# Mutating a nanobody against a CPCC family protein from Serratia entomophila

The target is a CPCC family cysteine-rich protein from Serratia entomophila. The site is largely helical, with some loops, and mixes aromatic and aliphatic side chains with glutamates and lysines.

Target sequence: MKIEFTYSEVVDFLSSYNMFSLKPNERTRVLFENGVIDSDDVALAKKQEFNLEIKDAYIISPLIINKYLEHEVEVITGNSIEIIDHKDEDIHGLACNACNYVVFESKEDAFFEVCPVCGWQNDGSDPNDHSSANKTVMHEYIKSMEFKKLISEGEGMYKRVNVPLIP

Starting nanobody: QVQLVESGGGLVQAGGSLRLSCAASGIPIRVYDMAWYRQDPGKQRALVARITNDGDTLYDDSVKGRFTISRDNAKNTVHLQMNSLKPEDTAVYYCNAVRPLFNLEYWGQGTQVTVSS

In silico complex, binder last:
Amino acid sequence: MKIEFTYSEVVDFLSSYNMFSLKPNERTRVLFENGVIDSDDVALAKKQEFNLEIKDAYIISPLIINKYLEHEVEVITGNSIEIIDHKDEDIHGLACNACNYVVFESKEDAFFEVCPVCGWQNDGSDPNDHSSANKTVMHEYIKSMEFKKLISEGEGMYKRVNVPLIP
Amino acid sequence: QVQLVESGGGLVQAGGSLRLSCAASGIPIRVYDMAWYRQDPGKQRALVARITNDGDTLYDDSVKGRFTISRDNAKNTVHLQMNSLKPEDTAVYYCNAVRPLFNLEYWGQGTQVTVSS
């Protein structure tokens, strides 16, 4: 039996869990790197006024599928849950040309962006042509140990399509 | 504050075995993917073995059948059982923890493994 939640409830829970889980030195690093505080002083980073900044530094992509998020909740809580909205058919985006995971929300978001799953920078290169941005050919990259490692890490996180639709 | 502490390294003769342990504090490993990496002098760290929070494993081809990664979420530890050791297994071994949803990553300080011929 699965307890039902909305997508919004689950995302808020996971983001809050992460915010509560960060140690003071990690909060300091994130706030300093993001330019929110001028020094890496833990006494500044501990203050409640920065909680929203911390939460916003770890935005969960709307393209991540419910099954992955449901699993993350189950690992934390031990409860089986079901997200009642944000179904796979409601998720729309563009696939990375190298790994075919749907990781970009639009053409504008995909433009020269690095895929969060496989690390390929989507520069519009033909799979058989050398990509200056990636310093290799796409078909050689997808055979590499680095690609295999990254794919195994990201498996089950995003929808995957057989053919990218990026023109 | 988050710490991964490796132990169990040392000197062993070729053909022998070692068991590496990684004790984590400051994070609950049950939500993390855990891994062992090695570093040879003058080279970048290379993946040896990884175990996901679901228990799925991935091994470098050079260690398949000889090394086994395992996790104990209750004790917050990860292990690498290293059997049939060869001199080329000599390296510093590092524990690694990754949480992909939030792009969090932690490293241990490393433990030396030396395999004599």

All structures and outcomes here are computed, and none has been checked by experiment. Numbering is sequential along each chain and follows no antibody scheme.

In the starting model, the binder's CDR3 sets Leu101 and Phe102 against a patch that includes target Leu14, Tyr58, Ile60 and Tyr68. CDR2 meets target His71, Ser152 and Glu153, and CDR1 reaches target Val75. Each step applies script-chosen mutations to the incumbent, the best design so far.

## Step 1: G26R/R30S/R50T

With G26R/R30S/R50T, predicted affinity is lower, and the starting design remains the incumbent. Binder Gly26 originally grazes target Lys23, Arg30 hydrogen-bonds to the backbone of target Val75, and Arg50 bonds to target Ser152 and forms a salt bridge with Glu153. The variant has no reliable pose, so blaming the lost arginine contacts is only an inference.

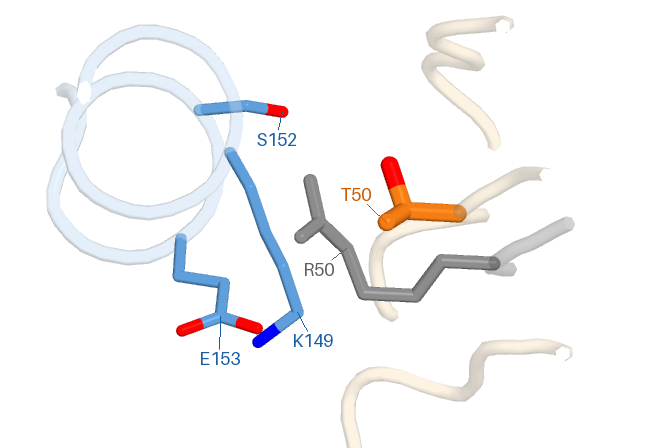
R50T beside target Lys149, Ser152 and Glu153, with the old side chain gray, the new one orange and target residues blue. The close-ups each come from a single predicted structure, whose polar contacts are dashed; only those that persist from model to model count as bonds in the text.

## Step 2: F102Y/L104Y/Y106H

F102Y/L104Y/Y106H is far inferior by the score and is dropped. In the incumbent, Phe102 fills the patch around target Leu14 and Ile60, Leu104 rests on target Tyr58, and Tyr106 hydrogen-bonds to target Glu26. The more polar replacements may disturb this packing, but the variant cannot be placed with confidence.

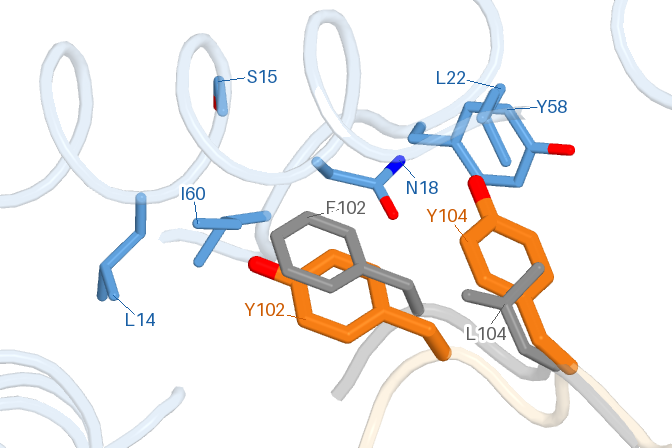
F102Y/L104Y laid onto the incumbent's pose, near target Leu14, Asn18, Leu22, Tyr58 and Ile60.

## Step 3: R30I/N53T/L101I

Predicted affinity is much lower for R30I/N53T/L101I, which is discarded. The mutations affect the hydrogen bonds from Arg30 to target Val75 and from Asn53 to target His71, along with the hydrophobic packing of Leu101. Isoleucine branches nearer the backbone and may fit poorly at 101, although no dependable pose supports this.

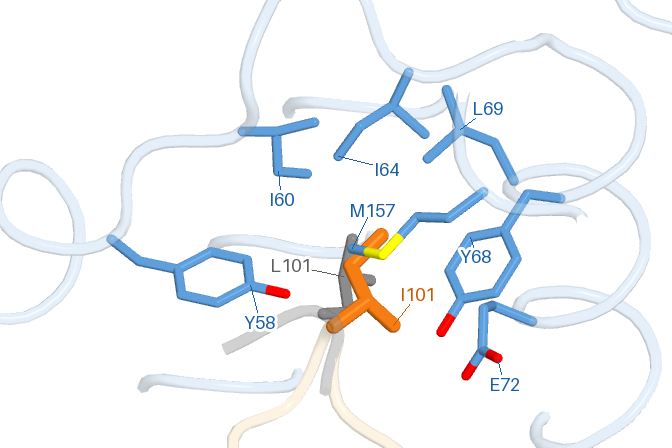
L101I among target Tyr58, Ile60, Tyr68 and Glu72.

## Step 4: V31P/R50H/T52N

V31P/R50H/T52N is superior by the score and becomes the incumbent. His50 trades the arginine's salt bridge for a hydrogen bond to target Glu153 and lies against that residue and Lys149. Asn52 brushes target Ser152, where threonine has no steady partner, while Pro31 keeps little of the valine's contact with target Val75.

Elsewhere, the binder gains contacts with target Lys23 and Met145 and loses its hydrogen bond to target His71. The improvement cannot be assigned to one mutation.

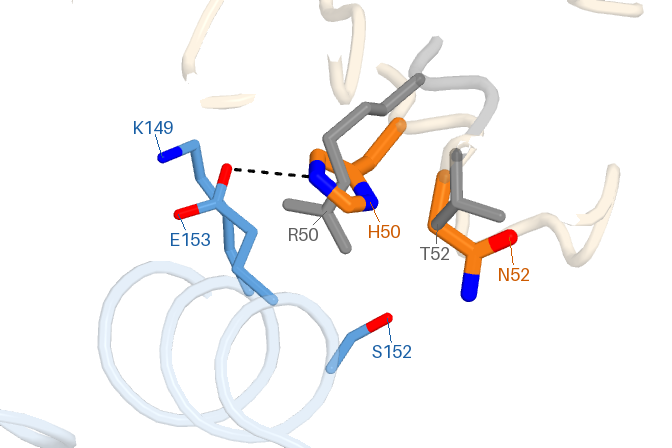
R50H/T52N beside target Lys149, Ser152 and Glu153.

## Step 5: R30Y/L101R/L104Y

For R30Y/L101R/L104Y, predicted affinity is far lower, so the incumbent stands. Beforehand, Arg30 bonds to target Val75, Leu101 sits against target Tyr68, Leu69 and Glu72, and Leu104 skims target Leu22 and Glu26. Burying a charge at 101 is a plausible cause, but the pose is uncertain and the tyrosines may contribute.

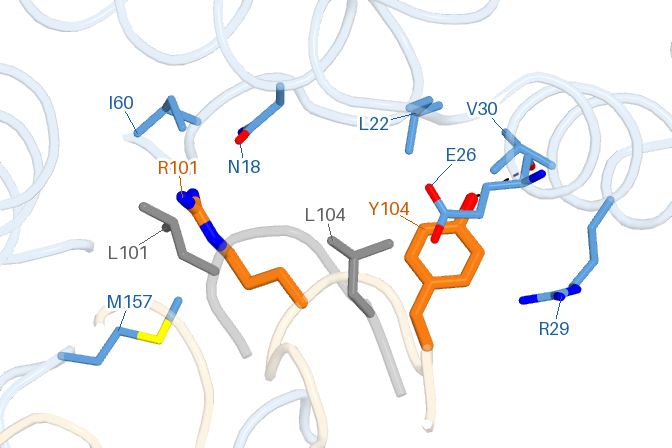
L101R/L104Y with target Asn18, Leu22, Glu26, Ile60 and Met157.

## Step 6: N52F

N52F is far inferior by the score and is rejected. Binder Asn52 makes only a glancing contact with target Ser152, yet phenylalanine leaves the complex without a trustworthy pose. So small a contact does not explain the loss, though the ring may be too bulky for this polar spot.

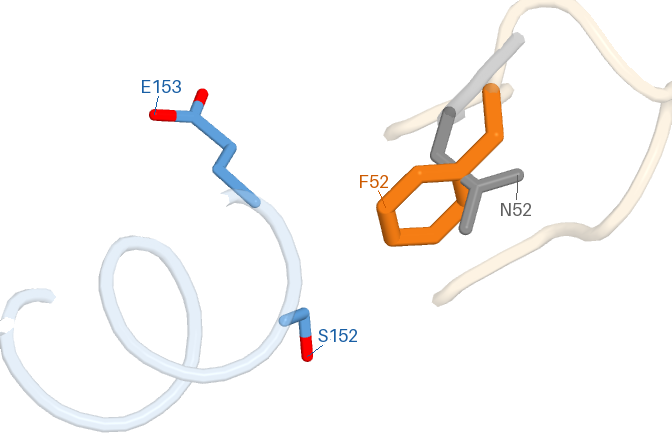
N52F next to target Ser152 and Glu153.

## Step 7: N53T/D54Y/R99W

Predicted affinity is higher with N53T/D54Y/R99W, and all three mutations carry forward. Where their predecessors scarcely reach target His71, Thr53 hydrogen-bonds to it and Tyr54 lies against it and Glu155. Trp99 replaces the arginine's salt bridge to target Glu72 with a hydrogen bond, stays against target Tyr17 and adds packing with Ile76.

Binder Asn52 now hydrogen-bonds to target Ser152 and Glu155, while His50 loses target Glu153. Broader aromatic packing and the removal of an acid near target Glu155 may both help.

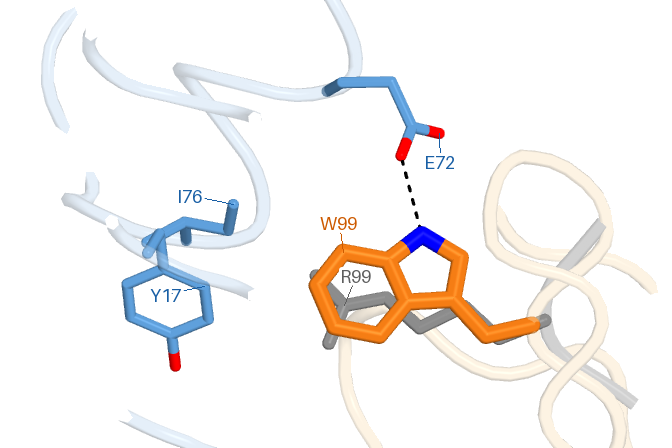
R99W with target Tyr17, Glu72 and Ile76.

## Step 8: H50R

The reversion H50R is inferior by the score, so His50 stays. Histidine lies against target Lys149 and hydrogen-bonds to Ser152, whereas arginine turns to a salt bridge with target Glu153. Binder Leu47 also loses target Met145. The ion pair apparently does not repay the loss of the compact ring's fit.

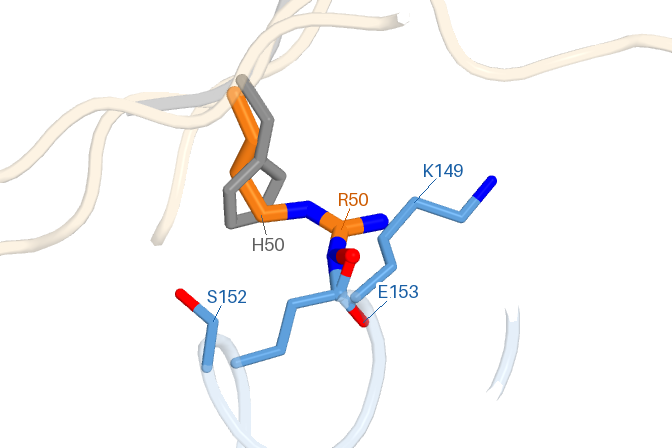
H50R beside target Lys149, Ser152 and Glu153.

## Step 9: N52L

N52L gives lower predicted affinity and is not kept. Leucine cannot make the asparagine's side-chain hydrogen bonds to target Ser152 and Glu155, and it only grazes Ser152. Binder Tyr54 also loses target Glu155. Together with N52F, this suggests that the position suits a small polar side chain.

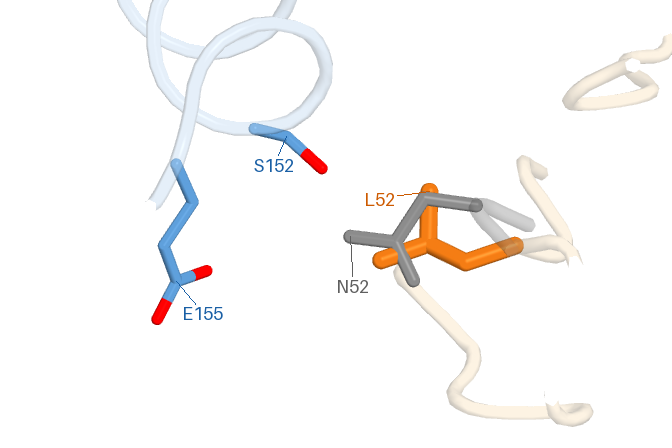
N52L near target Ser152 and Glu155.

## Step 10: P100Y

By the score, P100Y is far inferior, and the incumbent is unchanged. Tyrosine keeps the proline's packing against target Glu153 and adds a hydrogen bond to it, while binder His50 loses target Lys149. These contacts do not account for so large a drop, although the ring may strain the loop.

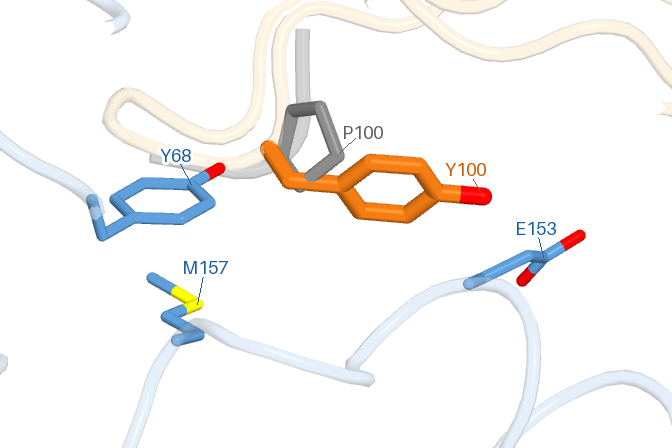
P100Y among target Tyr68, Glu153 and Met157.

## Step 11: L101K

Predicted affinity is much lower after L101K, and leucine is retained. Leu101 nestles against target Tyr68 and Glu72, whereas lysine only skims these and target Leu14 and Tyr58. No salt bridge to Glu72 appears, so the charge probably enters hydrophobic surroundings without compensation.

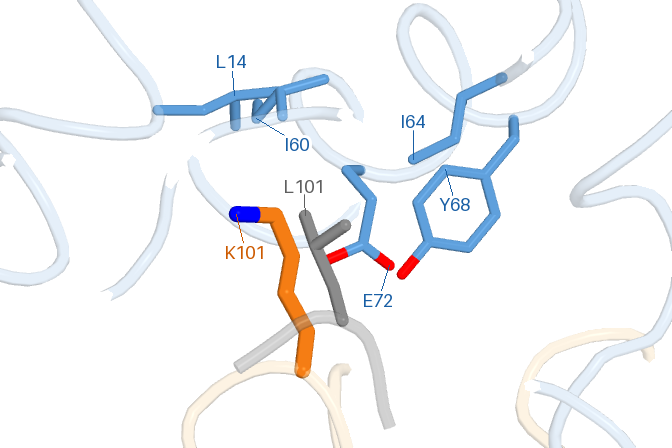
L101K with target Leu14, Ile60, Ile64, Tyr68 and Glu72.

## Step 12: P100K

P100K is superior by the score and enters the incumbent. Proline rests only on target Glu153. Lysine extends along target Glu153, Gly154, Met157 and Val117 and hydrogen-bonds to the backbone of target Pro116 and Val117. Given the result for tyrosine, the gain likely comes from a slender, flexible chain that can deliver an amine to backbone carbonyls.

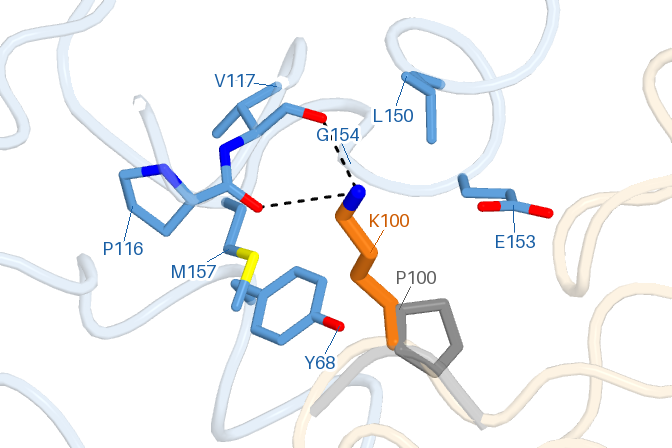
P100K with target Pro116, Val117, Glu153, Gly154 and Met157.

## Step 13: Y54R

Y54R leaves predicted affinity about the same, and Tyr54 remains. Arginine keeps the packing against target His71 but not against Glu155, and it forms no salt bridge. Binder Asn52 also loses its bond to target Glu155, while Leu104 gains target Tyr58. Either long side chain seems able to serve here.

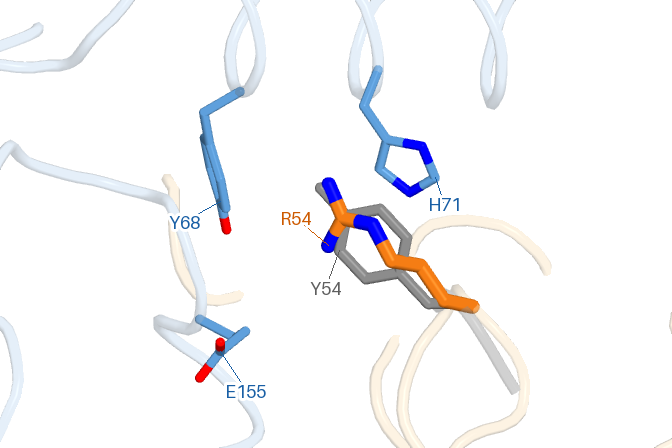
Y54R near target Tyr68, His71 and Glu155.

## Step 14: H50R/D56N/K100P

H50R/D56N/K100P is inferior by the score and is set aside. Pro100 gives up the lysine's bonds to target Pro116 and Val117, and Arg50 lies against target Glu153 without the histidine's hydrogen bond. Asn56 removes a negative charge near target Glu155. Any benefit from that may be masked by the two reversions, each disfavored when compared singly.

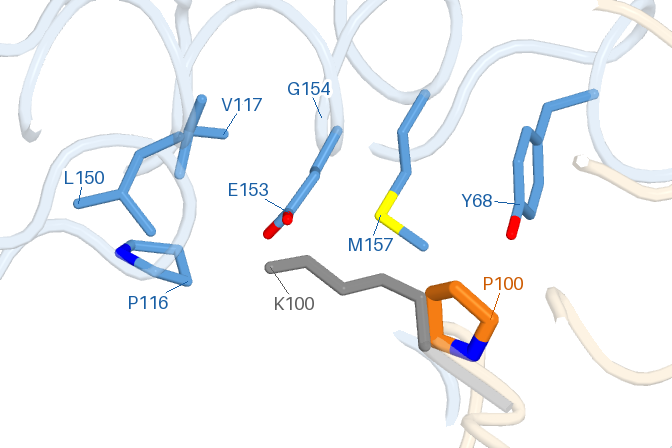
K100P with target Tyr68, Pro116, Val117, Glu153 and Met157.

## Step 15: L101E

With L101E, predicted affinity is far lower, and the variant is dropped. Leucine fits against target Ile60, Tyr68 and Glu72. Glutamate instead lies on target Tyr58, hydrogen-bonds to Tyr68 and pairs its backbone with that of Ile59. The pose shifts and CDR1 contacts rearrange, suggesting that the original fit cannot accommodate a carboxylate here.

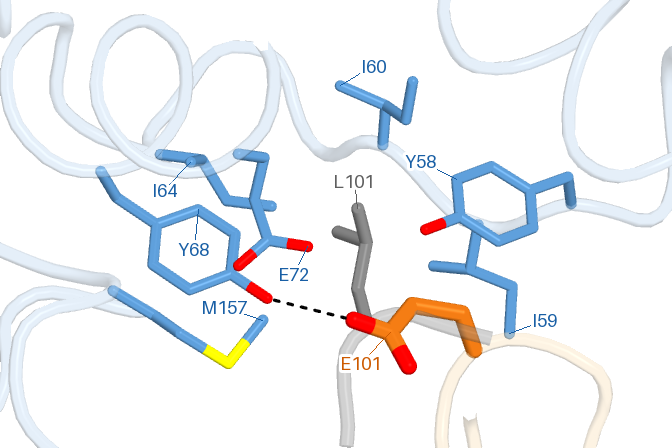
L101E among target Tyr58, Ile59, Ile60, Tyr68 and Glu72.

## Step 16: F102Y

F102Y is roughly level by the score, so Phe102 stays. Tyrosine preserves the ring's contacts with target Leu14, Asn18 and Tyr58, exchanges Ile60 for Tyr17, and hydrogen-bonds to the Leu14 backbone. The new bond may just offset the cost of burying a hydroxyl. This mutation alone is therefore unlikely to explain step 2, though the background differs.

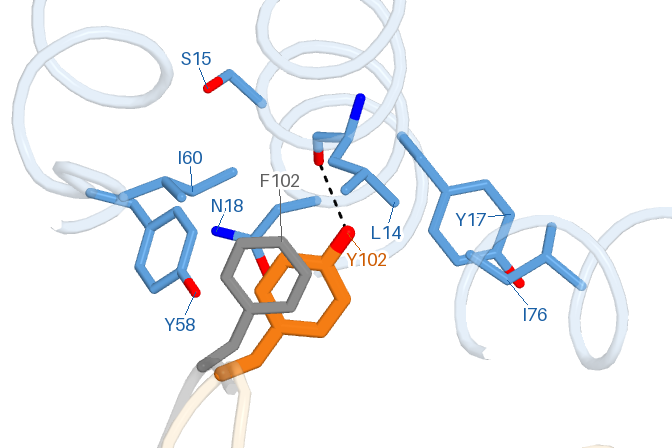
F102Y with target Leu14, Tyr17, Asn18, Tyr58 and Ile60.

## Step 17: D33S

Predicted affinity is higher with D33S, which is adopted. Binder Asp33 presses against target Glu153, holding like charges together, whereas serine hardly touches it. Binder Lys100 now forms a salt bridge with that glutamate, and Leu104 gains target Tyr58. Relief of the repulsion is the likeliest explanation.

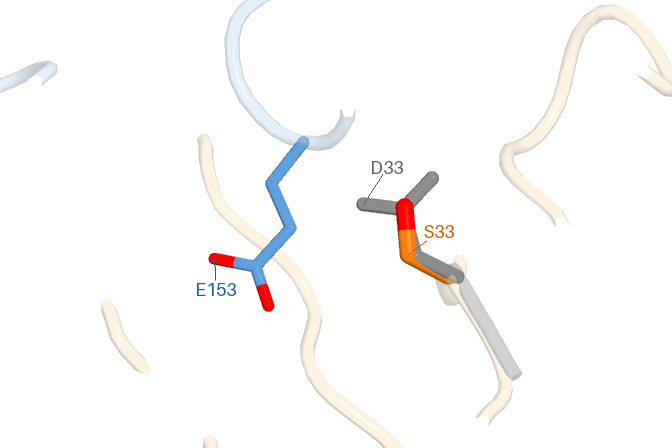
D33S beside target Glu153.

## Step 18: K100E/F102L/Y106H

K100E/F102L/Y106H is far inferior by the score, and the incumbent holds. Glu100 loses the bonds to target Pro116 and Val117 and replaces the salt bridge to target Glu153 with a like-charge approach. Leu102 no longer reaches target Leu14, Ser15 or Ile60, and His106 loses the tyrosine's bond to target Glu26. Each change plausibly costs something, but their shares are unknown.

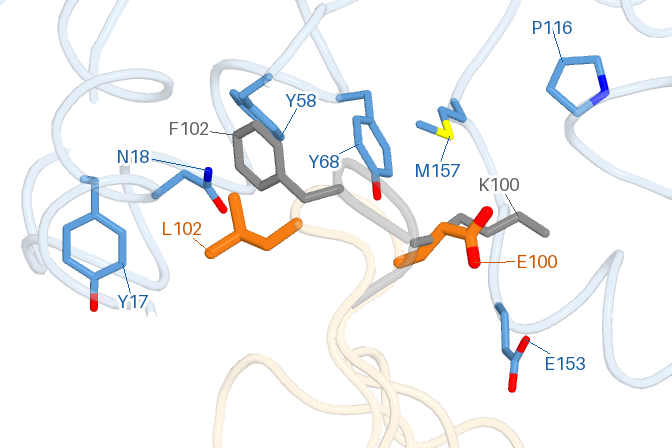
K100E/F102L with target Tyr17, Asn18, Tyr58, Pro116, Glu153 and Met157.

## The final design: V31P/D33S/R50H/T52N/N53T/D54Y/R99W/P100K

The best design combines the mutations of steps 4, 7, 12 and 17. Its predicted affinity is much higher than that of the starting nanobody, and its interface is modelled with confidence.

Final sequence: QVQLVESGGGLVQAGGSLRLSCAASGIPIRPYSMAWYRQDPGKQRALVAHINTYGDTLYDDSVKGRFTISRDNAKNTVHLQMNSLKPEDTAVYYCNAVWKLFNLEYWGQGTQVTVSS

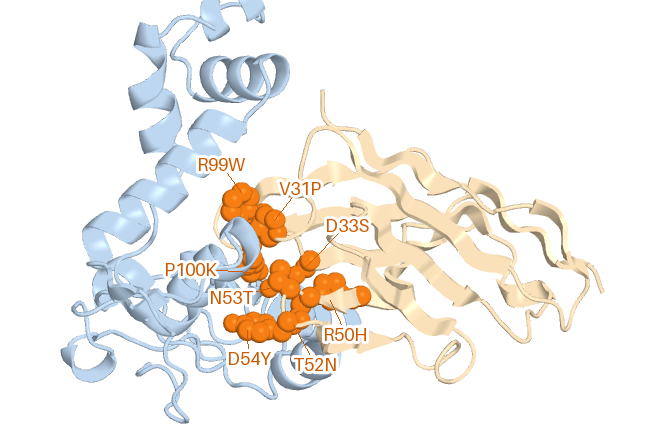
The whole final complex, with the target pale blue, the binder pale orange and side chains that differ from the start as orange spheres.

## What the target wants from a binder

The predictions favor a hydrophobic center in CDR3. Binder Leu101 sits against target Leu14, Ile60 and Tyr68, and an aromatic ring at 102, phenylalanine or tyrosine, covers target Asn18 and Tyr58. Lysine is preferred at 100, where it reaches the backbone of target Pro116 and Val117 and pairs with Glu153. Binder Trp99 and Tyr106 flank this center and bond to target Glu72 and Glu26 respectively, though neither is tested alone.

In CDR2, the models prefer histidine at 50 against target Lys149 and Ser152, and the small polar Asn52 for bonding to target Ser152 and Glu155. Binder Thr53 and either tyrosine or arginine at 54 engage target His71. In CDR1, a small neutral residue at 33 suits the space beside target Glu153.

The predictions disfavor a charge of either sign at binder position 101, large hydrophobic residues at 52, tyrosine at 100 and acidic side chains facing target Glu153. They also caution against judging a mutation by one new bond, since Arg50 gains a salt bridge and Tyr100 a hydrogen bond, yet both lower predicted affinity.